# Nanobody mutants against L-dopachrome isomerase

The target was L-dopachrome isomerase from Panagrolaimus.

Target sequence: MPIVKLYTNHKVTANFGKDFSAFLSTTLNKPSSGLFVIVKDQEALTLGGESDDRIVVLELKAVGILNNTSNIGYARAITEYLTQCIDVKPERCIIDFVLLDPAFIGRQGTTVEELLKIEK

Starting nanobody, numbered sequentially along the chain: QVQLVESGGGLVQAGGSLRLSCAASGFTHGITSMAWFRRAPGKEREFVAAILFSINFAYYTDSVKGRFTISRDHAKNTVSLQMNSLRPEDTAVYYCAAREFNSRSKTYREYWGQGTRVTVSA

Folding the sequences together gives this model.
Amino acid sequence: MPIVKLYTNHKVTANFGKDFSAFLSTTLNKPSSGLFVIVKDQEALTLGGESDDRIVVLELKAVGILNNTSNIGYARAITEYLTQCIDVKPERCIIDFVLLDPAFIGRQGTTVEELLKIEK
Amino acid sequence: QVQLVESGGGLVQAGGSLRLSCAASGFTHGITSMAWFRRAPGKEREFVAAILFSINFAYYTDSVKGRFTISRDHAKNTVSLQMNSLRPEDTAVYYCAAREFNSRSKTYREYWGQGTRVTVSA
Repeated sequence: MPIVKLYTNHKVTANFGKDFSAFLSTTLNKPSSGLFVIVKDQEALTLGGESDDRIVVLELKAVGILNNTSNIGYARAITEYLTQCIDVKPERCIIDFVLLDPAFIGRQGTTVEELLKIEK
Repeated sequence: QVQLVESGGGLVQAGGSLRLSCAASGFTHGITSMAWFRRAPGKEREFVAAILFSINFAYYTDSVKGRFTISRDHAKNTVSLQMNSLRPEDTAVYYCAAREFNSRSKTYREYWGQGTRVTVSA
């Protein structure tokens, strides 16, 4: 279950979160029902001591889909999407990939580890 | 070198359809996406639709969602834009664009076609 949080100093449209969720569903090959997307726009952000140009910081936390090979592909697709939609330069778009332990994620009153045992 | 040539523009009545095509040549596996932009008379160029090659994902500006469809024909090395339910406000010069990511320089390079004119009459 991916948990995704986007921070930007730019004001996004009302539909941005829904549109971004659809993009992430395809990019991560996960159904939208399994995605949790949080958008924090108009945040006070600084990169290299500067705040005048657009900044994006994305936390992408997920069970089981993150490794260096896959993350290169995710980073390319996500950066290209965000450079188009937010007009952020690639060097000002930062992605923090966090591999989650399924035993430490609660969902549906149990752990993701227990839920994975019944998926067949 | 990458070259992009648009075709399929013309005059159509409101409610009609047109299919634009962009013939690409000279591009390598480094092309990451292709897109359509448009410029209406007296206005700035605006984004219309794009398709990301790596994940085959199409996305659109809000004003064309449900009416326009971008697709990639890999066999013919073309990208096309099917425009349905056309409105007078869709009148513009439509441009094909392509993006290439250079992993060495960490920069995107953009290539542009010369444009094809679409006129939608009331």

All structures and binding effects here are model predictions, so experiments might show something different.

## Mutant 1: Y108K

Carrying Y108K, the binder was predicted to interact with the target far more weakly than the starting design. Y108, in the binder's CDR3, had rested against target E80 and P90, whereas the lysine mutant could not be placed reliably. A positive charge near E80 was apparently no substitute for a broad aromatic ring.

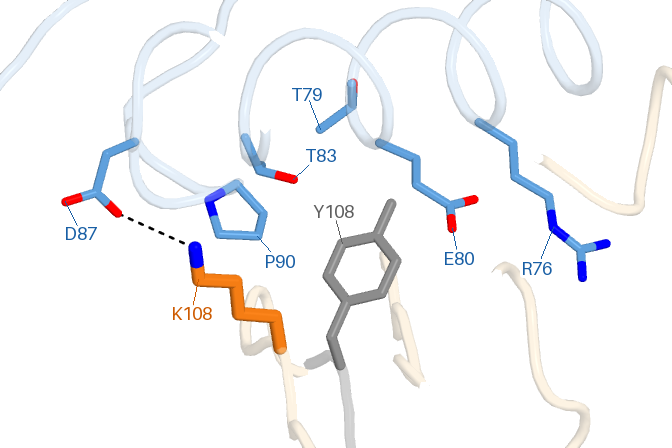
Y108K near target E80, T83 and P90, with the old side chain in gray, the new one in orange and target residues in blue. Only one of the repeated predictions is pictured each time, with dashes for its possible hydrogen bonds; a bond that most other predictions lack is treated as absent in the text.

## Mutant 2: F57T

In brief, the prediction for F57T was far worse binding than the starting design. F57 in CDR2 had covered A22, F23 and T26 on a target helix, and with threonine no dependable binding arrangement emerged. The small, polar side chain probably could not cover this largely nonpolar patch.

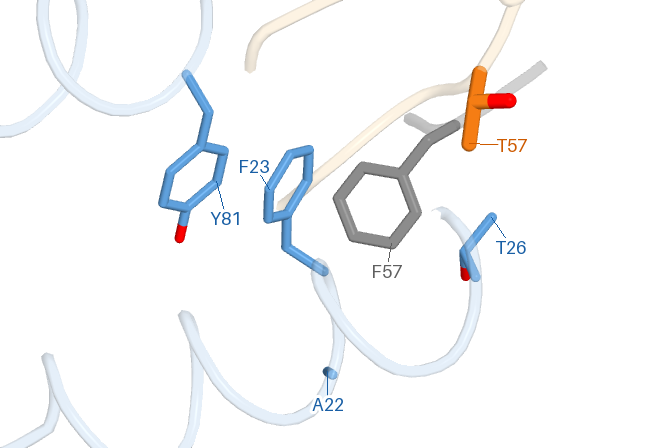
F57T beside target A22, F23, T26 and Y81.

## Mutant 3: S33H

The S33H mutant probably bound far less strongly than the starting design, according to the calculation. S33 in CDR1 had donated a hydrogen bond to target E80. The mutant's position on the target was uncertain, so crowding by the larger histidine was only a possible explanation.

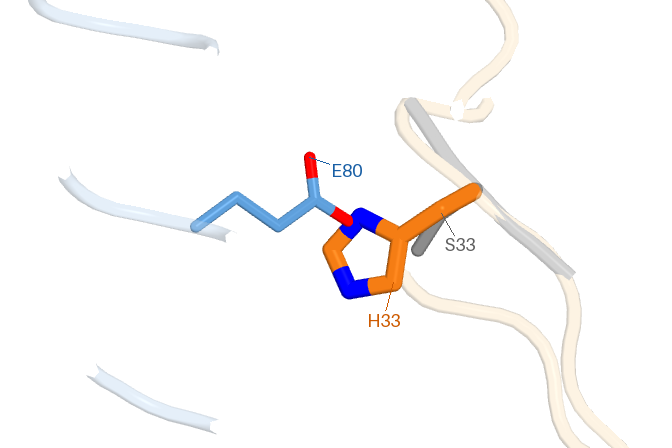
S33H overlaid on the earlier design's pose, with target E80.

## Mutant 4: Y108W

Entry note: the Y108W mutant was predicted to bind more tightly than the starting design, and it became the best design so far. Tryptophan kept the tyrosine's contacts with target E80 and P90. Elsewhere, the backbone of binder S33 gained a hydrogen bond to E80, and binder F101 came to lie against target R76. The larger ring may have seated CDR3 more favorably along this helix.

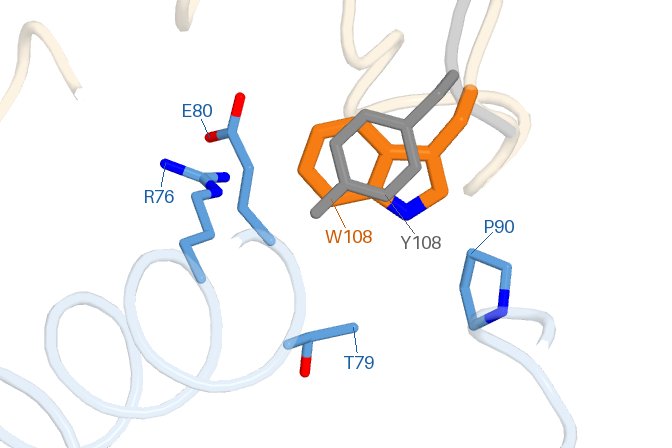
Y108W among target R76, T79, E80 and P90.

## Mutant 5: I55V

With I55V, the binder formed a stronger modelled interaction than the best design so far, and the mutation was kept alongside Y108W. Isoleucine at this CDR2 position had touched target F23, T26 and T27, while valine, one carbon smaller, reached only T27. The backbone hydrogen bond from binder S33 to target E80 also disappeared. These contacts did not explain the gain.

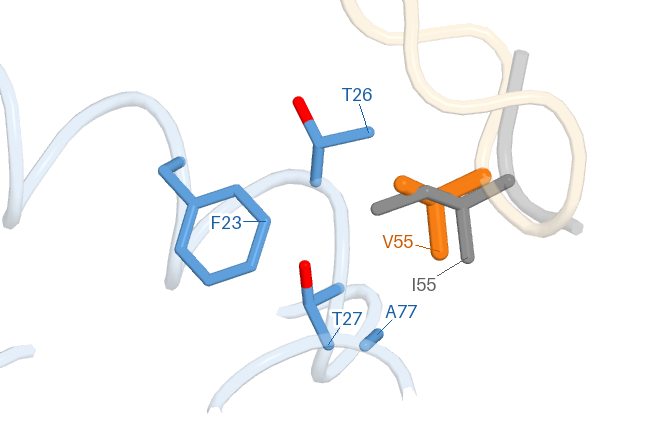
I55V beside target F23, T26, T27 and A77.

## Mutant 6: Y59E

Summed up against the best design so far, the computed result for Y59E was far worse. Y59 in CDR2 had lain across target Y81, Q84 and C85, and the glutamate mutant found no convincing fit. Losing the ring probably removed useful packing, and a carboxylate would be costly to bury against these uncharged residues.

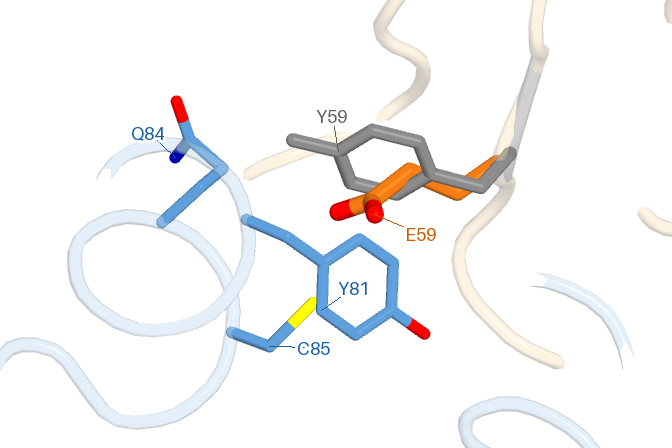
Y59E overlaid on the earlier design's pose, with target Y81, Q84 and C85.

## Mutant 7: W108Y

The W108Y reversion was expected to bind far less strongly than the best design so far, so tryptophan stayed. In this background, binder W108 had reached target R76, E80 and P90. Tyrosine retained only P90, and binder F101 lost its contact with R76. This supported the idea that the larger ring both covered more of the target and helped position the rest of CDR3.

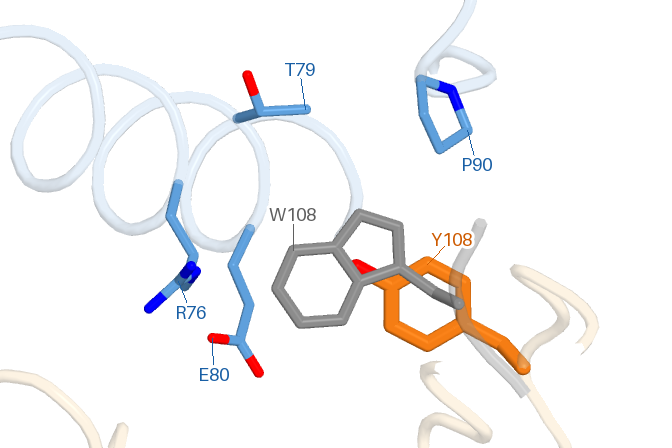
W108Y among target R76, T79, E80 and P90.

## Mutant 8: F101D

Entry note: the F101D mutant was computed to bind far less tightly than the best design so far. F101 in CDR3 had leaned on target R76, and with aspartate the complex could not be modelled with confidence. Although aspartate can pair with arginine, the result suggested that R76 served better here as a packing surface for a ring.

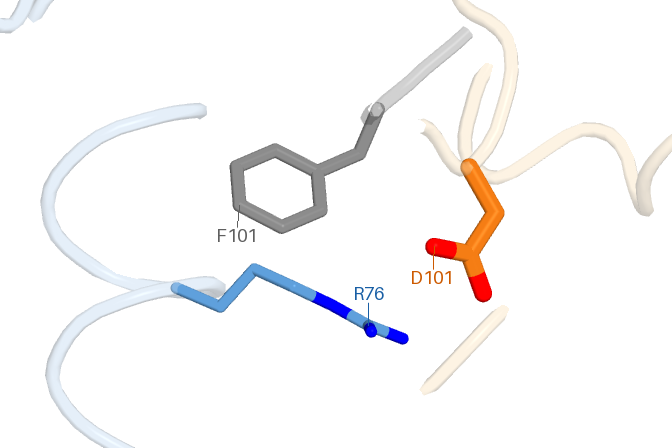
F101D next to target R76.

## Mutant 9: R99H

Carrying R99H, the binder had a far weaker predicted interaction than the best design so far. R99 in CDR3 had hydrogen-bonded to target T83 and the backbone of E80, whereas histidine only grazed E80, T83 and Q84. The binder shifted, its S33 losing a hydrogen bond to target E80 and its Y59 losing contact with target C85. Histidine was probably too short to replace arginine's bonds.

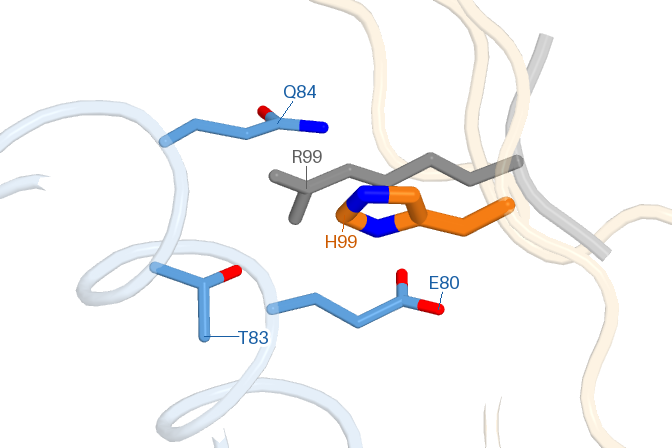
R99H near target E80, T83 and Q84.

## Mutant 10: S33H

The short verdict on S33H, now in the I55V/Y108W background, was far worse predicted binding than the best design so far. Serine had hydrogen-bonded to target E80, while histidine bonded to both E80 and Q84 and also pressed against E80. However, binder R99 lost its bond to the E80 backbone, and binder F101 left target R76. Fitting a larger residue into CDR1 seemed to come at the expense of CDR3.

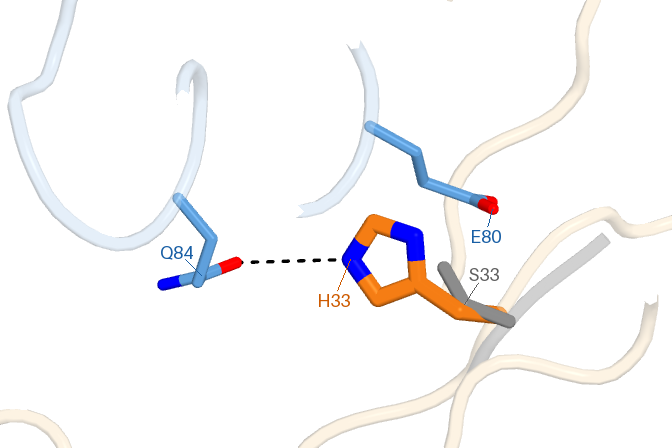
S33H with target E80 and Q84.

## Mutant 11: R99L

The R99L mutant probably bound far less strongly than the best design so far, judging by the prediction. Leucine's side chain could not supply the hydrogen bonds that arginine had made to target T83 and the E80 backbone, and no reliable complex emerged. Together with R99H, this suggested that the position needed both reach and hydrogen-bond donors.

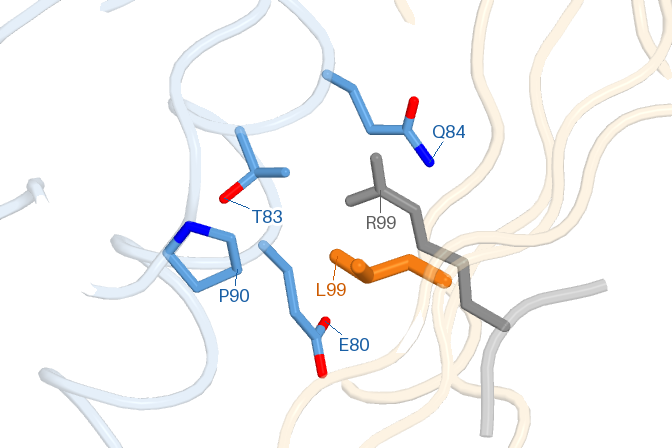
R99L near target E80, T83, Q84 and P90.

## Mutant 12: Y59H

Entry note: the Y59H mutant was modelled as binding more tightly than the best design so far, and I55V/Y59H/Y108W was carried forward. Histidine gave up tyrosine's contact with target C85 but stayed against Y81 and Q84, adding a hydrogen bond to Q84. Binder S33 also gained a bond to Q84, binder L52 reached target A77, and framework residue D62 bonded to target T13, although binder R99 lost its bond to the E80 backbone. A compact polar ring seemed to suit this site by combining packing with hydrogen bonding.

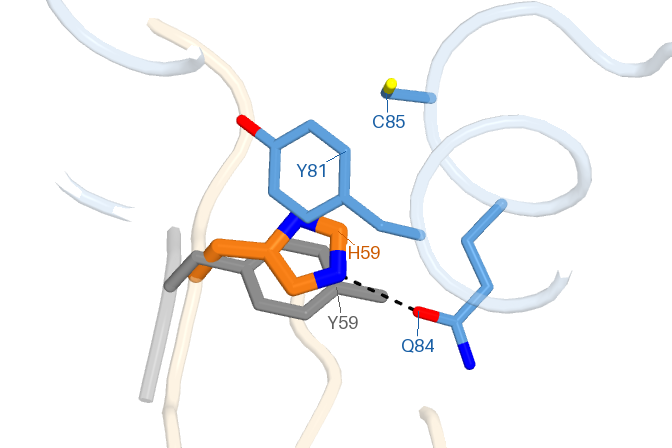
Y59H beside target Y81, Q84 and C85.

## Mutant 13: H59F

With H59F, the computed interaction was weaker than that of the best design so far, and histidine was retained. Phenylalanine touched target Y81, Q84 and C85, as tyrosine had, but lacked histidine's hydrogen bond to Q84. The contacts newly gained by binder S33, L52 and D62 vanished too. Ring packing alone apparently supplied only part of what histidine offered.

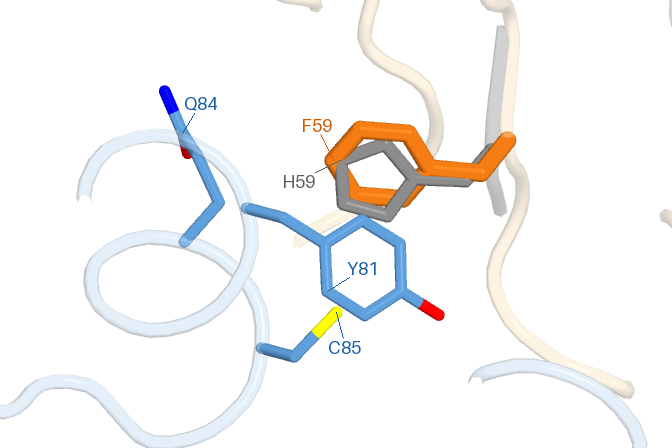
H59F beside target Y81, Q84 and C85.

## Mutant 14: L52G

Put briefly, L52G was predicted to be far worse than the best design so far. L52 in CDR2 had nestled among target F23, A77, E80 and Y81, bridging two helices, and the glycine mutant had no well-defined placement. Removing the side chain probably left a gap in the interface and may also have loosened the loop.

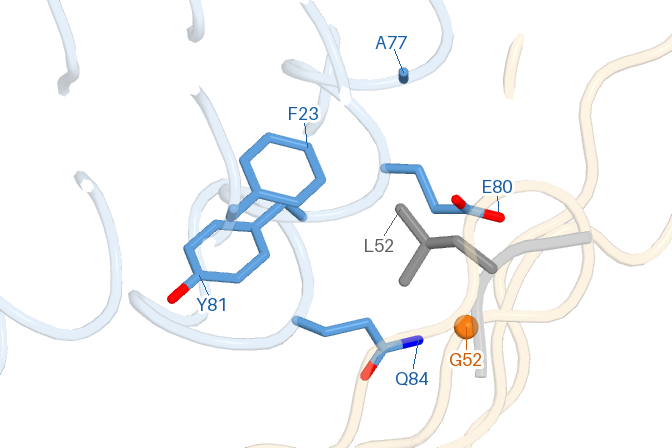
L52G among target F23, A77, E80 and Y81.

## Mutant 15: T32R

The T32R mutant was expected to bind far less strongly than the best design so far. T32 in CDR1 had hydrogen-bonded to target E80. Arginine lost that bond and brought its positive charge close to target R76, so repulsion probably added to the cost.

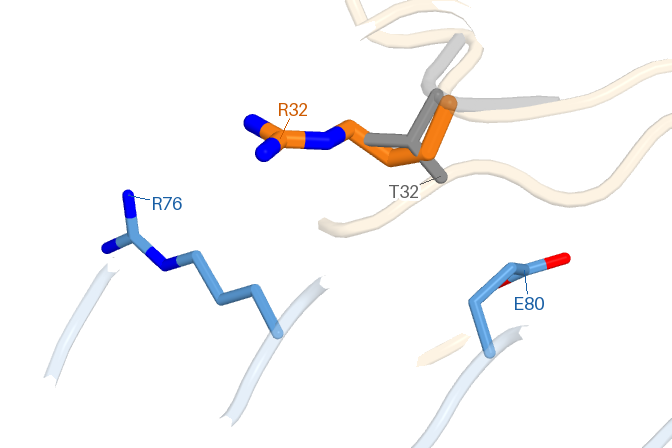
T32R near target R76 and E80.

## Mutant 16: S33H

Entry note: added to I55V/Y59H/Y108W, S33H gave far weaker predicted binding than the best design so far. Like serine, histidine hydrogen-bonded to target E80 and Q84, and binder F57 gained a contact with target Y81. However, binder H59 lost its bond to Q84, binder L52 its contact with target A77, and binder D62 its bond to target T13. The extra bulk again seemed to disturb other parts of the interface.

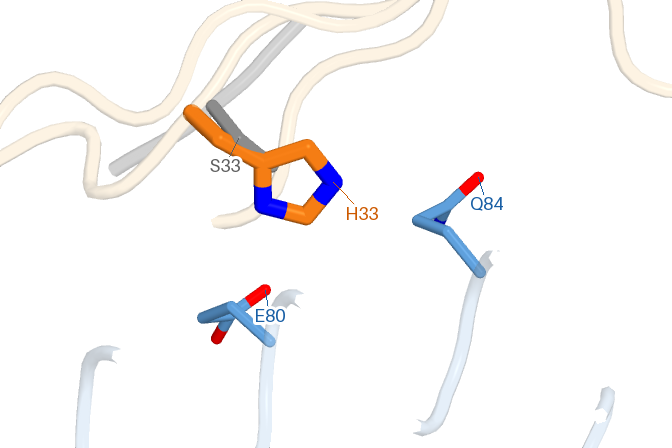
S33H beside target E80 and Q84.

## I55V/Y59H/Y108W

The best design overall carried I55V/Y59H/Y108W. It was predicted to bind far better than the starting design, and its interface was modelled with confidence.

Final sequence: QVQLVESGGGLVQAGGSLRLSCAASGFTHGITSMAWFRRAPGKEREFVAAILFSVNFAHYTDSVKGRFTISRDHAKNTVSLQMNSLRPEDTAVYYCAAREFNSRSKTWREYWGQGTRVTVSA

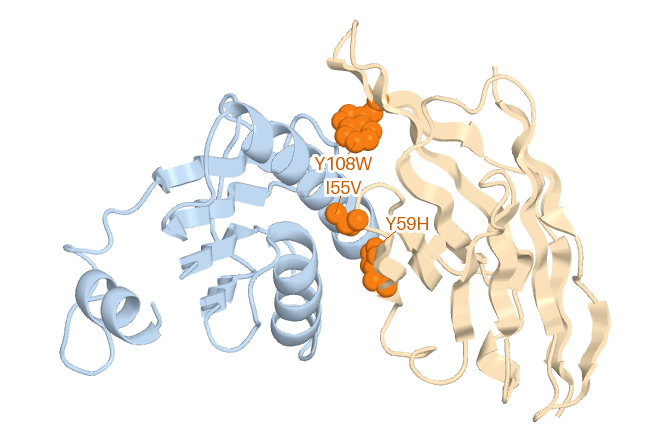
The whole final complex, with the target in pale blue, the binder in pale orange and the I55V/Y59H/Y108W side chains as orange spheres.

## What the target wants from a binder

The predictions favored nonpolar packing across two target helices. Binder L52 bridged them, F57 covered target A22, F23 and T26, and valine was preferred to isoleucine at binder position 55 for reasons the contacts left unclear. In CDR3 they favored large rings, with F101 against target R76 and tryptophan at position 108 against target E80 and P90.

Around target E80 and Q84, they favored compact hydrogen-bonding side chains at binder T32, S33 and H59. Arginine was preferred to histidine or leucine at binder position 99, although those comparisons preceded Y59H and R99 was not among the final design's main contacts. In the framework, F47 lay against target Q84, D62 bonded to target T13 and N15 despite sitting near the like-charged D19, and K65 formed a salt bridge with D19. None of these three binder positions was varied.

The predictions argued against replacing the rings at binder positions 59, 101 and 108 with charged residues, shrinking L52 or F57, putting histidine's bulk at position 33, or placing a positive charge at position 32 near target R76.